Substitutions in a minibinder against an acyl-CoA thioesterase

A phenylalanine on a target helix lies beneath both a helix and a strand of the 68-residue binder, beside the sheet edge where the two proteins pair their backbones. The target is an acyl-CoA thioesterase from Peribacillus frigoritolerans. Nothing here is measured: all structures and effects on binding are computed.

Target sequence: MSETIVKVRFCETDLLGHINNTSYFIYLEEARGNFLDLFDFKRNLDKQFFIVASVRCDFIHQGYFKQVFTIKTYISRIGTKSIELKHEIICSETREVIAQGSDVLVYFNSDEQNSIPIPNALKELFSKHMVS

Starting binder, the first running best: GDAFPLGGSFTIEVRRYDPDDPDGDPIDRRRATYPGSPYFSQRAILRALQRLLDDPNDPRASITIRFH

This is the structural model for those sequences.
């Protein structure tokens, strides 16, 4: 449902130009942020927001310096207090899938310091953006 | 940026797969748990991950980071 474009820099790779596995988590953080920005709930004074419970990355093909990635991000599951995001990291030129990410985000109340159910209005908005 | 629970910890798990049998079971598993703090940052998480990896760009790996 959202796309993030990443241009691989040399500092994200080893001397042979292979992307370090740690660099992919930087790309996933950017993609996750861009996706959540679609829903306009990252206001400075918001007391309710998503926290990251887990992030997974499965590496499929080597990524290289100078490649451009298109990262597609979508909701794969909507739970009572959580959502799951999926990311496909694709070489923009070849369309080859380089890596796949999976996130679990939990809805959180900062005043109460606990997880809370996702409001129904927000679940409905997510359902309109869900592709499964 | 990401948000995390206050004062939590995080666990990193690295699974490595045989390039000749990519659908099989992992040939190696490593797991470590790290303390969190209010000043918890992506940089600290990635530094912990780098210390856990033998091959920083193994194309047959799966990495999971869980926050508690």
């Amino acid at each position: 449902m959202s796309e993030t474009i990443v241009k691989v820099r040399f500092c994200e790779t080893d001397l042979l130009g292979h992307i370090n596995n740690t660099s992919y988590f930087i790309y996933l953080e950017e993609a996750r942020g861009n996706f959540l920005d679609l829903f306009d709930f990252k206001r400075n004074l918001d007391k309710q927001f998503f926290i990251v419970a887990s992030v997974r990355c499965d590496f499929i093909h080597q990524g290289y310096f100078k490649q451009v990635f298109t990262i597609k991000t979508y909701i794969s599951r909507i739970g009572t207090k959580s959502i799951e995001l999926k990311h496909e990291i694709i070489c923009s030129e070849t369309r080859e899938v380089i890596a796949q990410g999976s996130d679990v985000l939990v809805y959180f109340n900062s005043d109460e310091q606990n997880s809370i159910p996702i409001p129904n209005a927000l679940k409905e908005l997510f359902s309109k953006h869900m592709v499964s | 940026g990401d948000a995390f629970p206050l004062g939590g910890s995080f666990t990193i798990e690295v699974r490595r797969y045989d390039p000749d049998d990519p659908d099989g079971d992992p040939i190696d598993r490593r797991r470590a748990t790290y303390p969190g703090s209010p000043y918890f940052s992506q940089r600290a998480i990635l530094r912990a991950l780098q210390r856990l990896l033998d091959d920083p760009n193994d194309p047959r790996a799966s990495i999971t980071i869980r926050f508690h």

That phenylalanine is the target's Phe25. Substitutions always refer to the binder, and each variant is built on the running best and compared with it.

Does D2E affect binding? Asp2, in the binder's opening loop, forms a salt bridge with target Arg32, touches Val52 and hydrogen-bonds through its backbone to Glu29. It seems to: predicted binding weakens. Glu2 keeps the salt bridge but loses the hydrogen bond, so the longer side chain may displace the backbone. Asp2 stays.

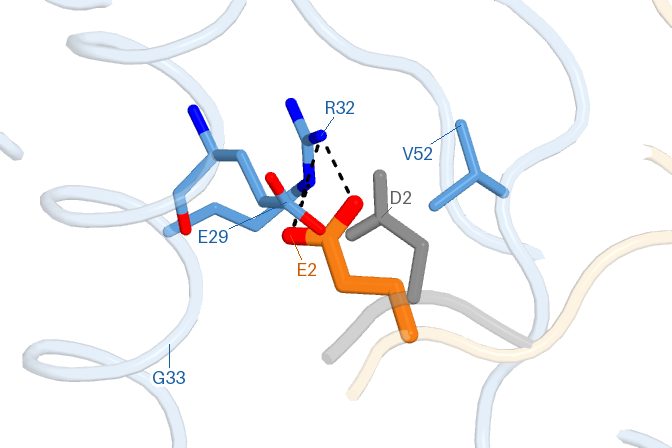
D2E near target Glu29, Arg32 and Val52, with the old side chain gray, the new one orange and target residues blue. Here and below, any dashes link polar atoms that lie close in one sampled model; only those that persist from model to model count as bonds in the text.

What does P5R do to affinity? Pro5, in the same loop, rests against target Ile51. Predicted affinity increases. Arg5 lies against target Phe108 instead, and an aromatic ring is a plausible partner for arginine's long, positively charged side chain. The substitution is carried forward.

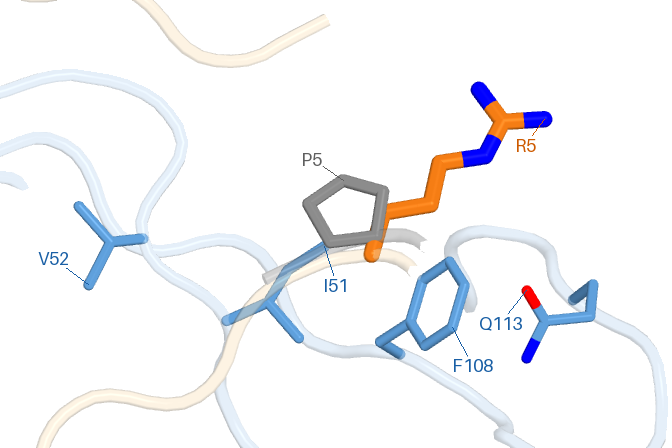
P5R with target Ile51, Phe108 and Gln113.

True or false: is the P59I variant predicted to bind less tightly than the running best? Pro59, in the loop before the binder's third strand, touches target His61 and makes a backbone hydrogen bond with Ile60. False; predicted binding is roughly equal. Ile59 spreads across target Ile60, His61 and Gln62 but gives up that bond, and the gain and loss may cancel. Pro59 is retained.

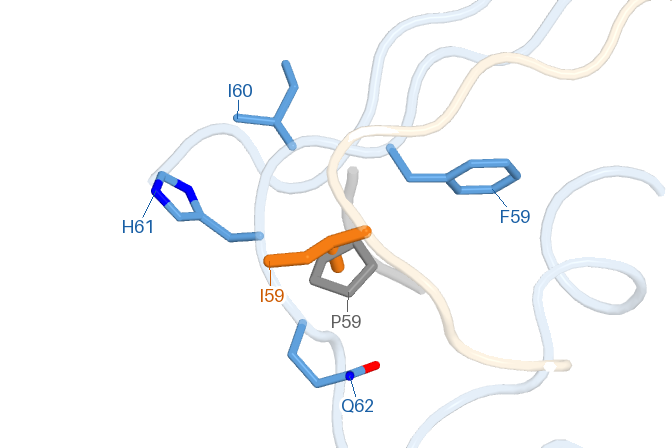
P59I beside target Ile60, His61 and Gln62.

How does the variant with F4Y and R60N compare with the running best? Loop residue Phe4 contacts target Val52, while Arg60, on the third strand, only grazes target Phe59 and Ile60. It is predicted to bind more tightly. Tyr4 keeps the Val52 contact and Asn60 remains peripheral, but the binder's Gln42 gains a hydrogen bond to the backbone of target Phe25 and closer contact with Glu29. That may explain the gain, though neither substitution can be credited alone. Both are kept.

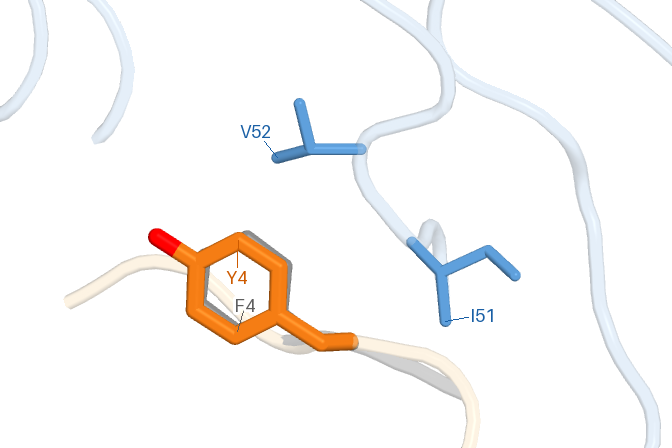
F4Y next to target Ile51 and Val52.

What is the expected effect of A3P with P59I? Ala3, in the opening loop, touches target Phe49 and pairs its backbone with Val52; Pro59 meets target His61. They are expected to diminish binding. Pro3 keeps the backbone bond but shifts to target Arg43 and Ile51, Ile59 adds Gln62, and the binder's Gln42 loses several contacts. Since P59I was neutral earlier, suspicion falls on Pro3. The pair is dropped.

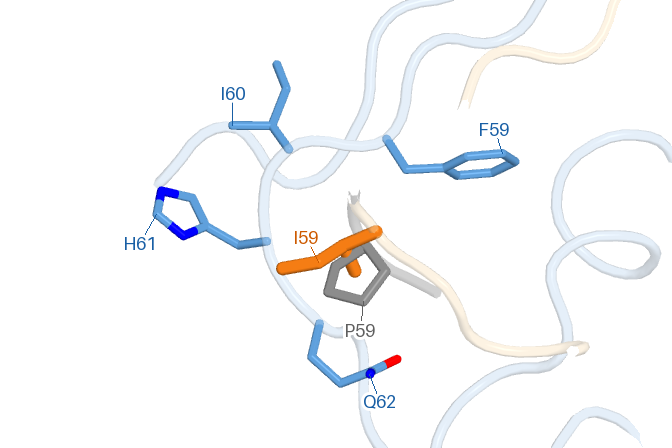
P59I with target Phe59, Ile60, His61 and Gln62.

Do D2F and F67I together alter binding? Asp2 bridges to target Arg32, and Phe67, on the third strand, covers target Val52 and Ala53. They appear to: modelled binding weakens. Phe2 forfeits the salt bridge and the hydrogen bond to Glu29, while Ile67 keeps its backbone pairing but loses the ring's contacts. Either loss could be responsible, and neither substitution is kept.

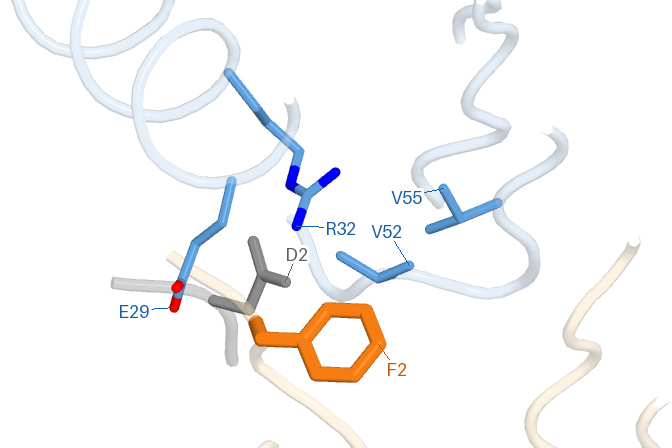
D2F among target Glu29, Arg32, Val52 and Val55.

How does Q42F change affinity? Gln42, on the binder's helix, touches target Ile26 and hydrogen-bonds to Glu29 and the Phe25 backbone. Computed affinity decreases. Phe42 lies against Phe25 and Glu29 but cannot make those bonds, and it loses Ile26; the binder's Asp2 also loses its bond to Glu29. The ring apparently fails to repay these losses here, so Gln42 stays.

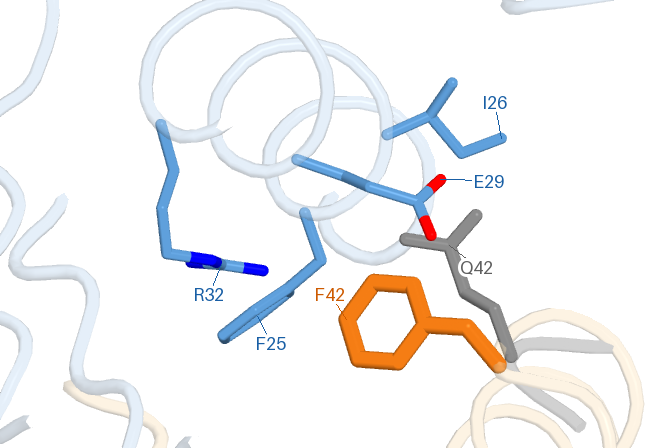
Q42F facing target Phe25, Ile26 and Glu29.

True or false: is the variant with L46R, N57L and A61N expected to bind less tightly? Helix residue Leu46 covers target Phe25 and Ile26, loop residue Asn57 hydrogen-bonds to target Asp14 and Gln62, and strand residue Ala61 pairs with target Phe59. True; it is predicted to bind far less tightly. Arg46 turns to target Thr22, Leu57 keeps only a contact with His18, and Asn61 preserves the pairing. The binder's Gln42 also loses its hydrogen bonds. Uncovering a hydrophobic patch and stripping polar contacts could both be costly, and all three substitutions are discarded.

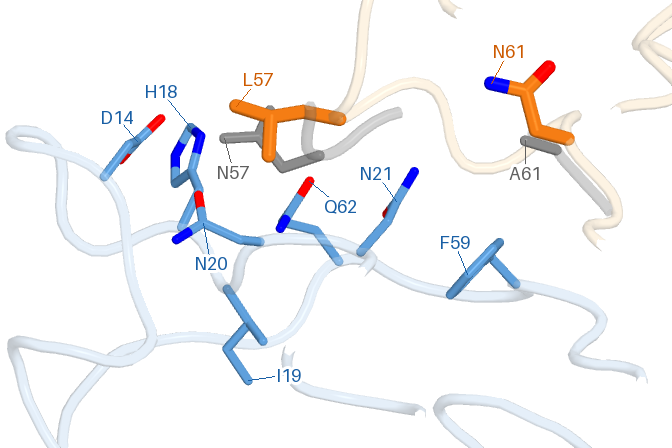
N57L and A61N near target Asp14, His18, Phe59 and Gln62.

How does A3P alone compare with the running best? Ala3 sits against target Phe49 and bonds to the Val52 backbone. The variant is predicted to bind far more weakly. Pro3 retains both contacts and adds target Ile51, yet the binder's Asp2 and Gln42 lose contacts with the target helix. The rigid ring may distort the loop and its surroundings, although the contacts hardly explain so large a drop. Ala3 remains.

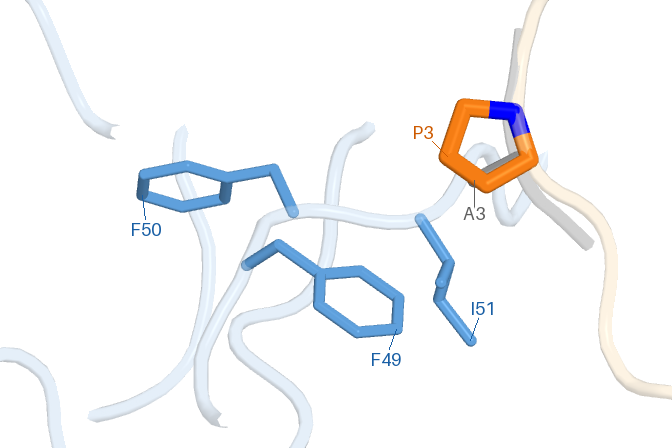
A3P alongside target Phe49, Phe50 and Ile51.

What should L6P, D58Q and P59I do to binding? All are in loops: Leu6 brushes target Gln113, Asp58 bonds through its backbone to target Asn21, and Pro59 touches target His61. They are expected to enhance binding. Pro6 settles against target Phe108, Gln58 keeps the Asn21 bond, and Ile59 spans Ile60, His61 and Gln62. The binder's Asn60 gains a backbone bond with target Phe59, while its Ser62 loses hydrogen bonds to target Arg56 and Asp58. Broader contact and longer strand pairing probably outweigh the loss, though no single substitution is shown to be the cause. All three are carried forward.

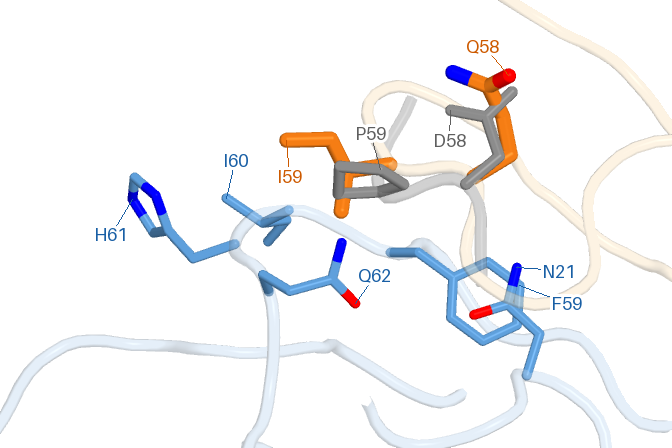
P59I and D58Q with target Asn21, Ile60, His61 and Gln62.

Is binding affected by A3P, S9T and Y34M? Ala3 contacts target Phe49 and Val52, whereas Ser9 and Tyr34, on the first and second strands, have no lasting target contact. It seems so: predicted binding weakens. Thr9 and Met34 also stay clear, but Pro3 now comes away from the target, and the binder's Asp2 leaves Glu29. This fits a disturbed opening loop, and the variant is set aside.

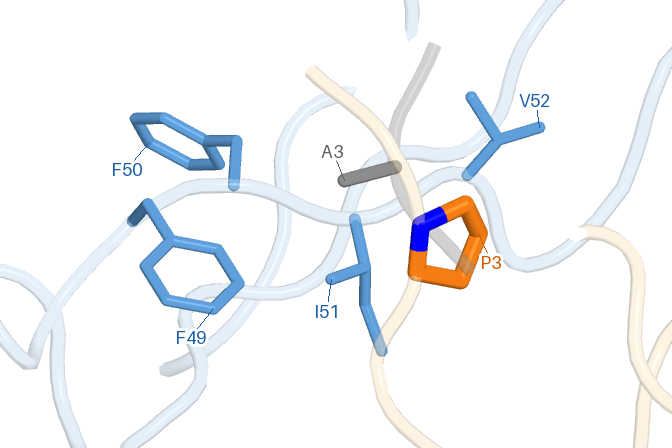
A3P with target Phe49, Ile51 and Val52.

What effect do P6F, I65V and R66W have on affinity? Pro6 meets target Phe108; on the third strand, Ile65 touches target Phe25 and Arg66 skims Ala53 and Ser54. Modelled affinity decreases. Phe6 finds no stable partner, the shorter Val65 no longer reaches Phe25, and the binder's Leu46 slips off that ring too. Trp66 gains target Ser54, which seems poor compensation for the lost hydrophobic contacts. None is adopted.

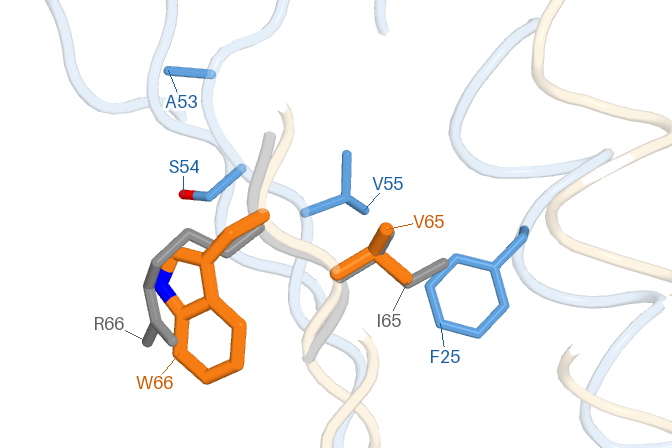
I65V and R66W near target Phe25, Ala53 and Ser54.

True or false: is the variant with D25P and Q42F predicted to bind less tightly? The binder's loop residue Asp25 makes no lasting target contact, and Gln42 bonds to target Phe25 and Glu29. False; computed binding is about equal. Pro25 stays off the interface, while Phe42 touches target Phe25, Glu29 and, this time, Ile26. The binder's Arg5 also gains a bond to the backbone of target Gln113. These contacts may offset the missing hydrogen bonds, but the roles of D25P and the changed background cannot be separated. The running best stands.

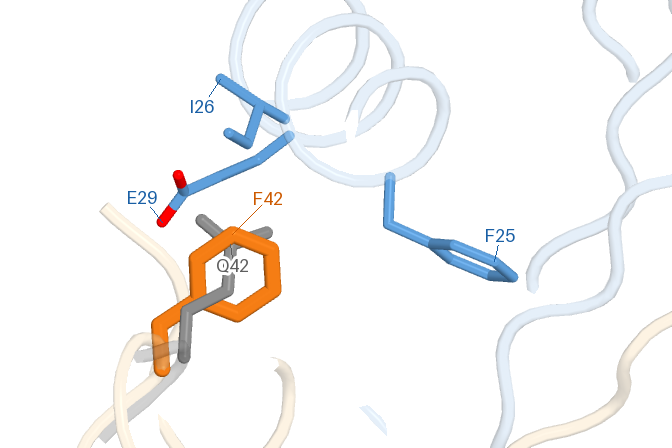
Q42F against target Phe25, Ile26 and Glu29.

How does the variant with A3P and Y39A compare? Ala3 lies against target Phe49 and pairs with Val52, while loop residue Tyr39 has no regular target partner. It is predicted to bind more weakly than the running best. Pro3 adds target Ile51, Ala39 remains uninvolved, and the binder's Asp2 shifts from target Glu29 toward Arg32. Proline may again be unsettling the loop, though Y39A could contribute. Both are dropped.

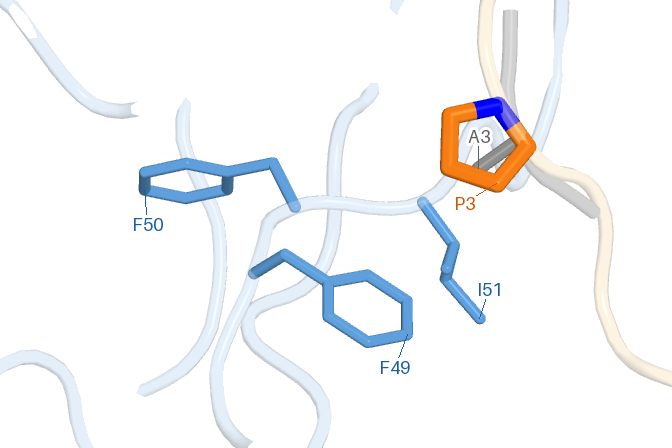
A3P beside target Phe49, Phe50 and Ile51.

What effect is expected from R5A, R15Q and T64Y? Arg5 now only skirts target Ile51, Phe108 and Gln113; Arg15, on the first strand, sits near the like charge of target Arg56, which Thr64 touches from the third strand. They are expected to diminish binding. Gln15 removes the like-charge pairing and Tyr64 adds target Ser54, but Ala5 loses contact and the binder's Pro6 leaves Phe108. Arg5 may help position the loop, although this variant does not isolate it. The substitutions are not kept.

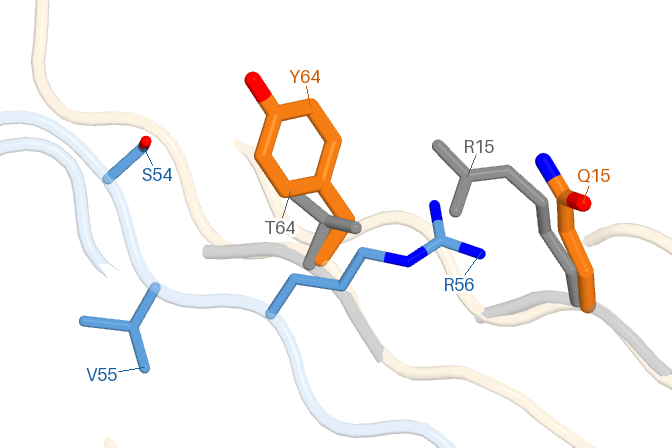
T64Y and R15Q around target Ser54, Val55 and Arg56.

Does D54G affect binding? Asp54 sits in the loop after the binder's helix, with no persistent target contact. It seems to: predicted binding weakens. Gly54 is equally remote, but the binder's Gln42 and Leu46 both lose contact with target Phe25. Glycine's flexibility may loosen the placement of the helix. Asp54 stays.

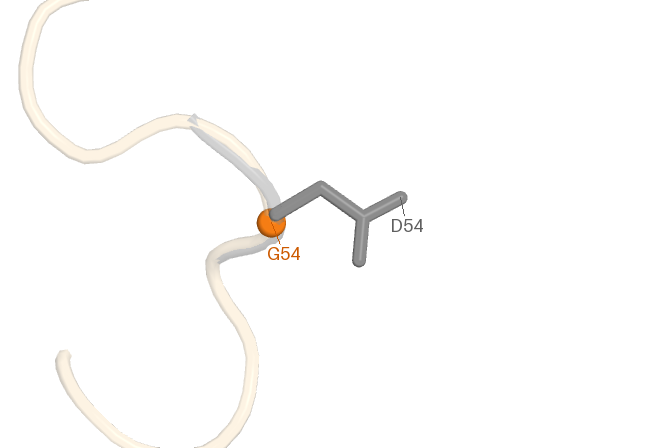
D54G, with no target residue close enough to be drawn.

The best design overall carries F4Y, P5R, L6P, D58Q, P59I and R60N. It is predicted to bind far better than the start, with a confidently modelled interface.

Final binder: GDAYRPGGSFTIEVRRYDPDDPDGDPIDRRRATYPGSPYFSQRAILRALQRLLDDPNQINASITIRFH

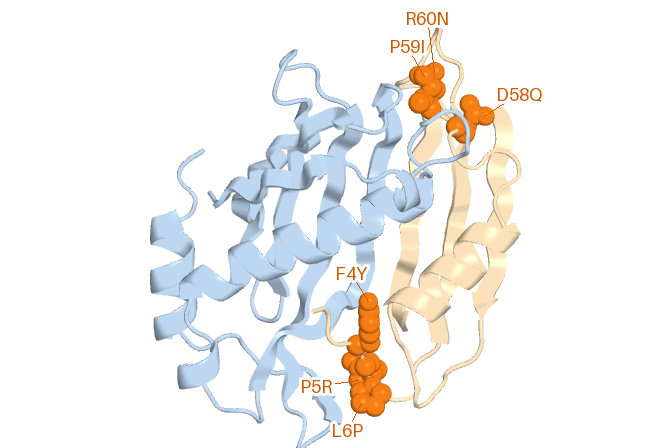
The final complex, with the target pale blue, the binder pale orange and side chains that differ from the start as orange spheres.

What does this target want from a binder? The predictions favor a strand that pairs with the target's sheet edge from Ala53 to Phe59, with hydrophobic side chains at binder positions 46, 49, 63 and 65 around target Phe25 and an aromatic ring at 67 over Val52 and Ala53. Glutamine at 42 suits target Glu29 and the Phe25 backbone; phenylalanine there at best breaks even. In the opening loop, they favor a short acid at 2 for target Arg32, alanine at 3, and Arg5 and Pro6 toward Phe108. Near target His18 to Asn21 and Ile60 to Gln62, the favored design has polar Asn57 and hydrophobic Ile59, although isoleucine alone brings no gain.

The predictions argue against proline at 3, a longer acid at 2 and glycine at 54. Less certainly, because other substitutions accompanied them, they also disfavor a charge at 46, a nonpolar residue at 2 or 57, and smaller side chains at 5, 65 or 67.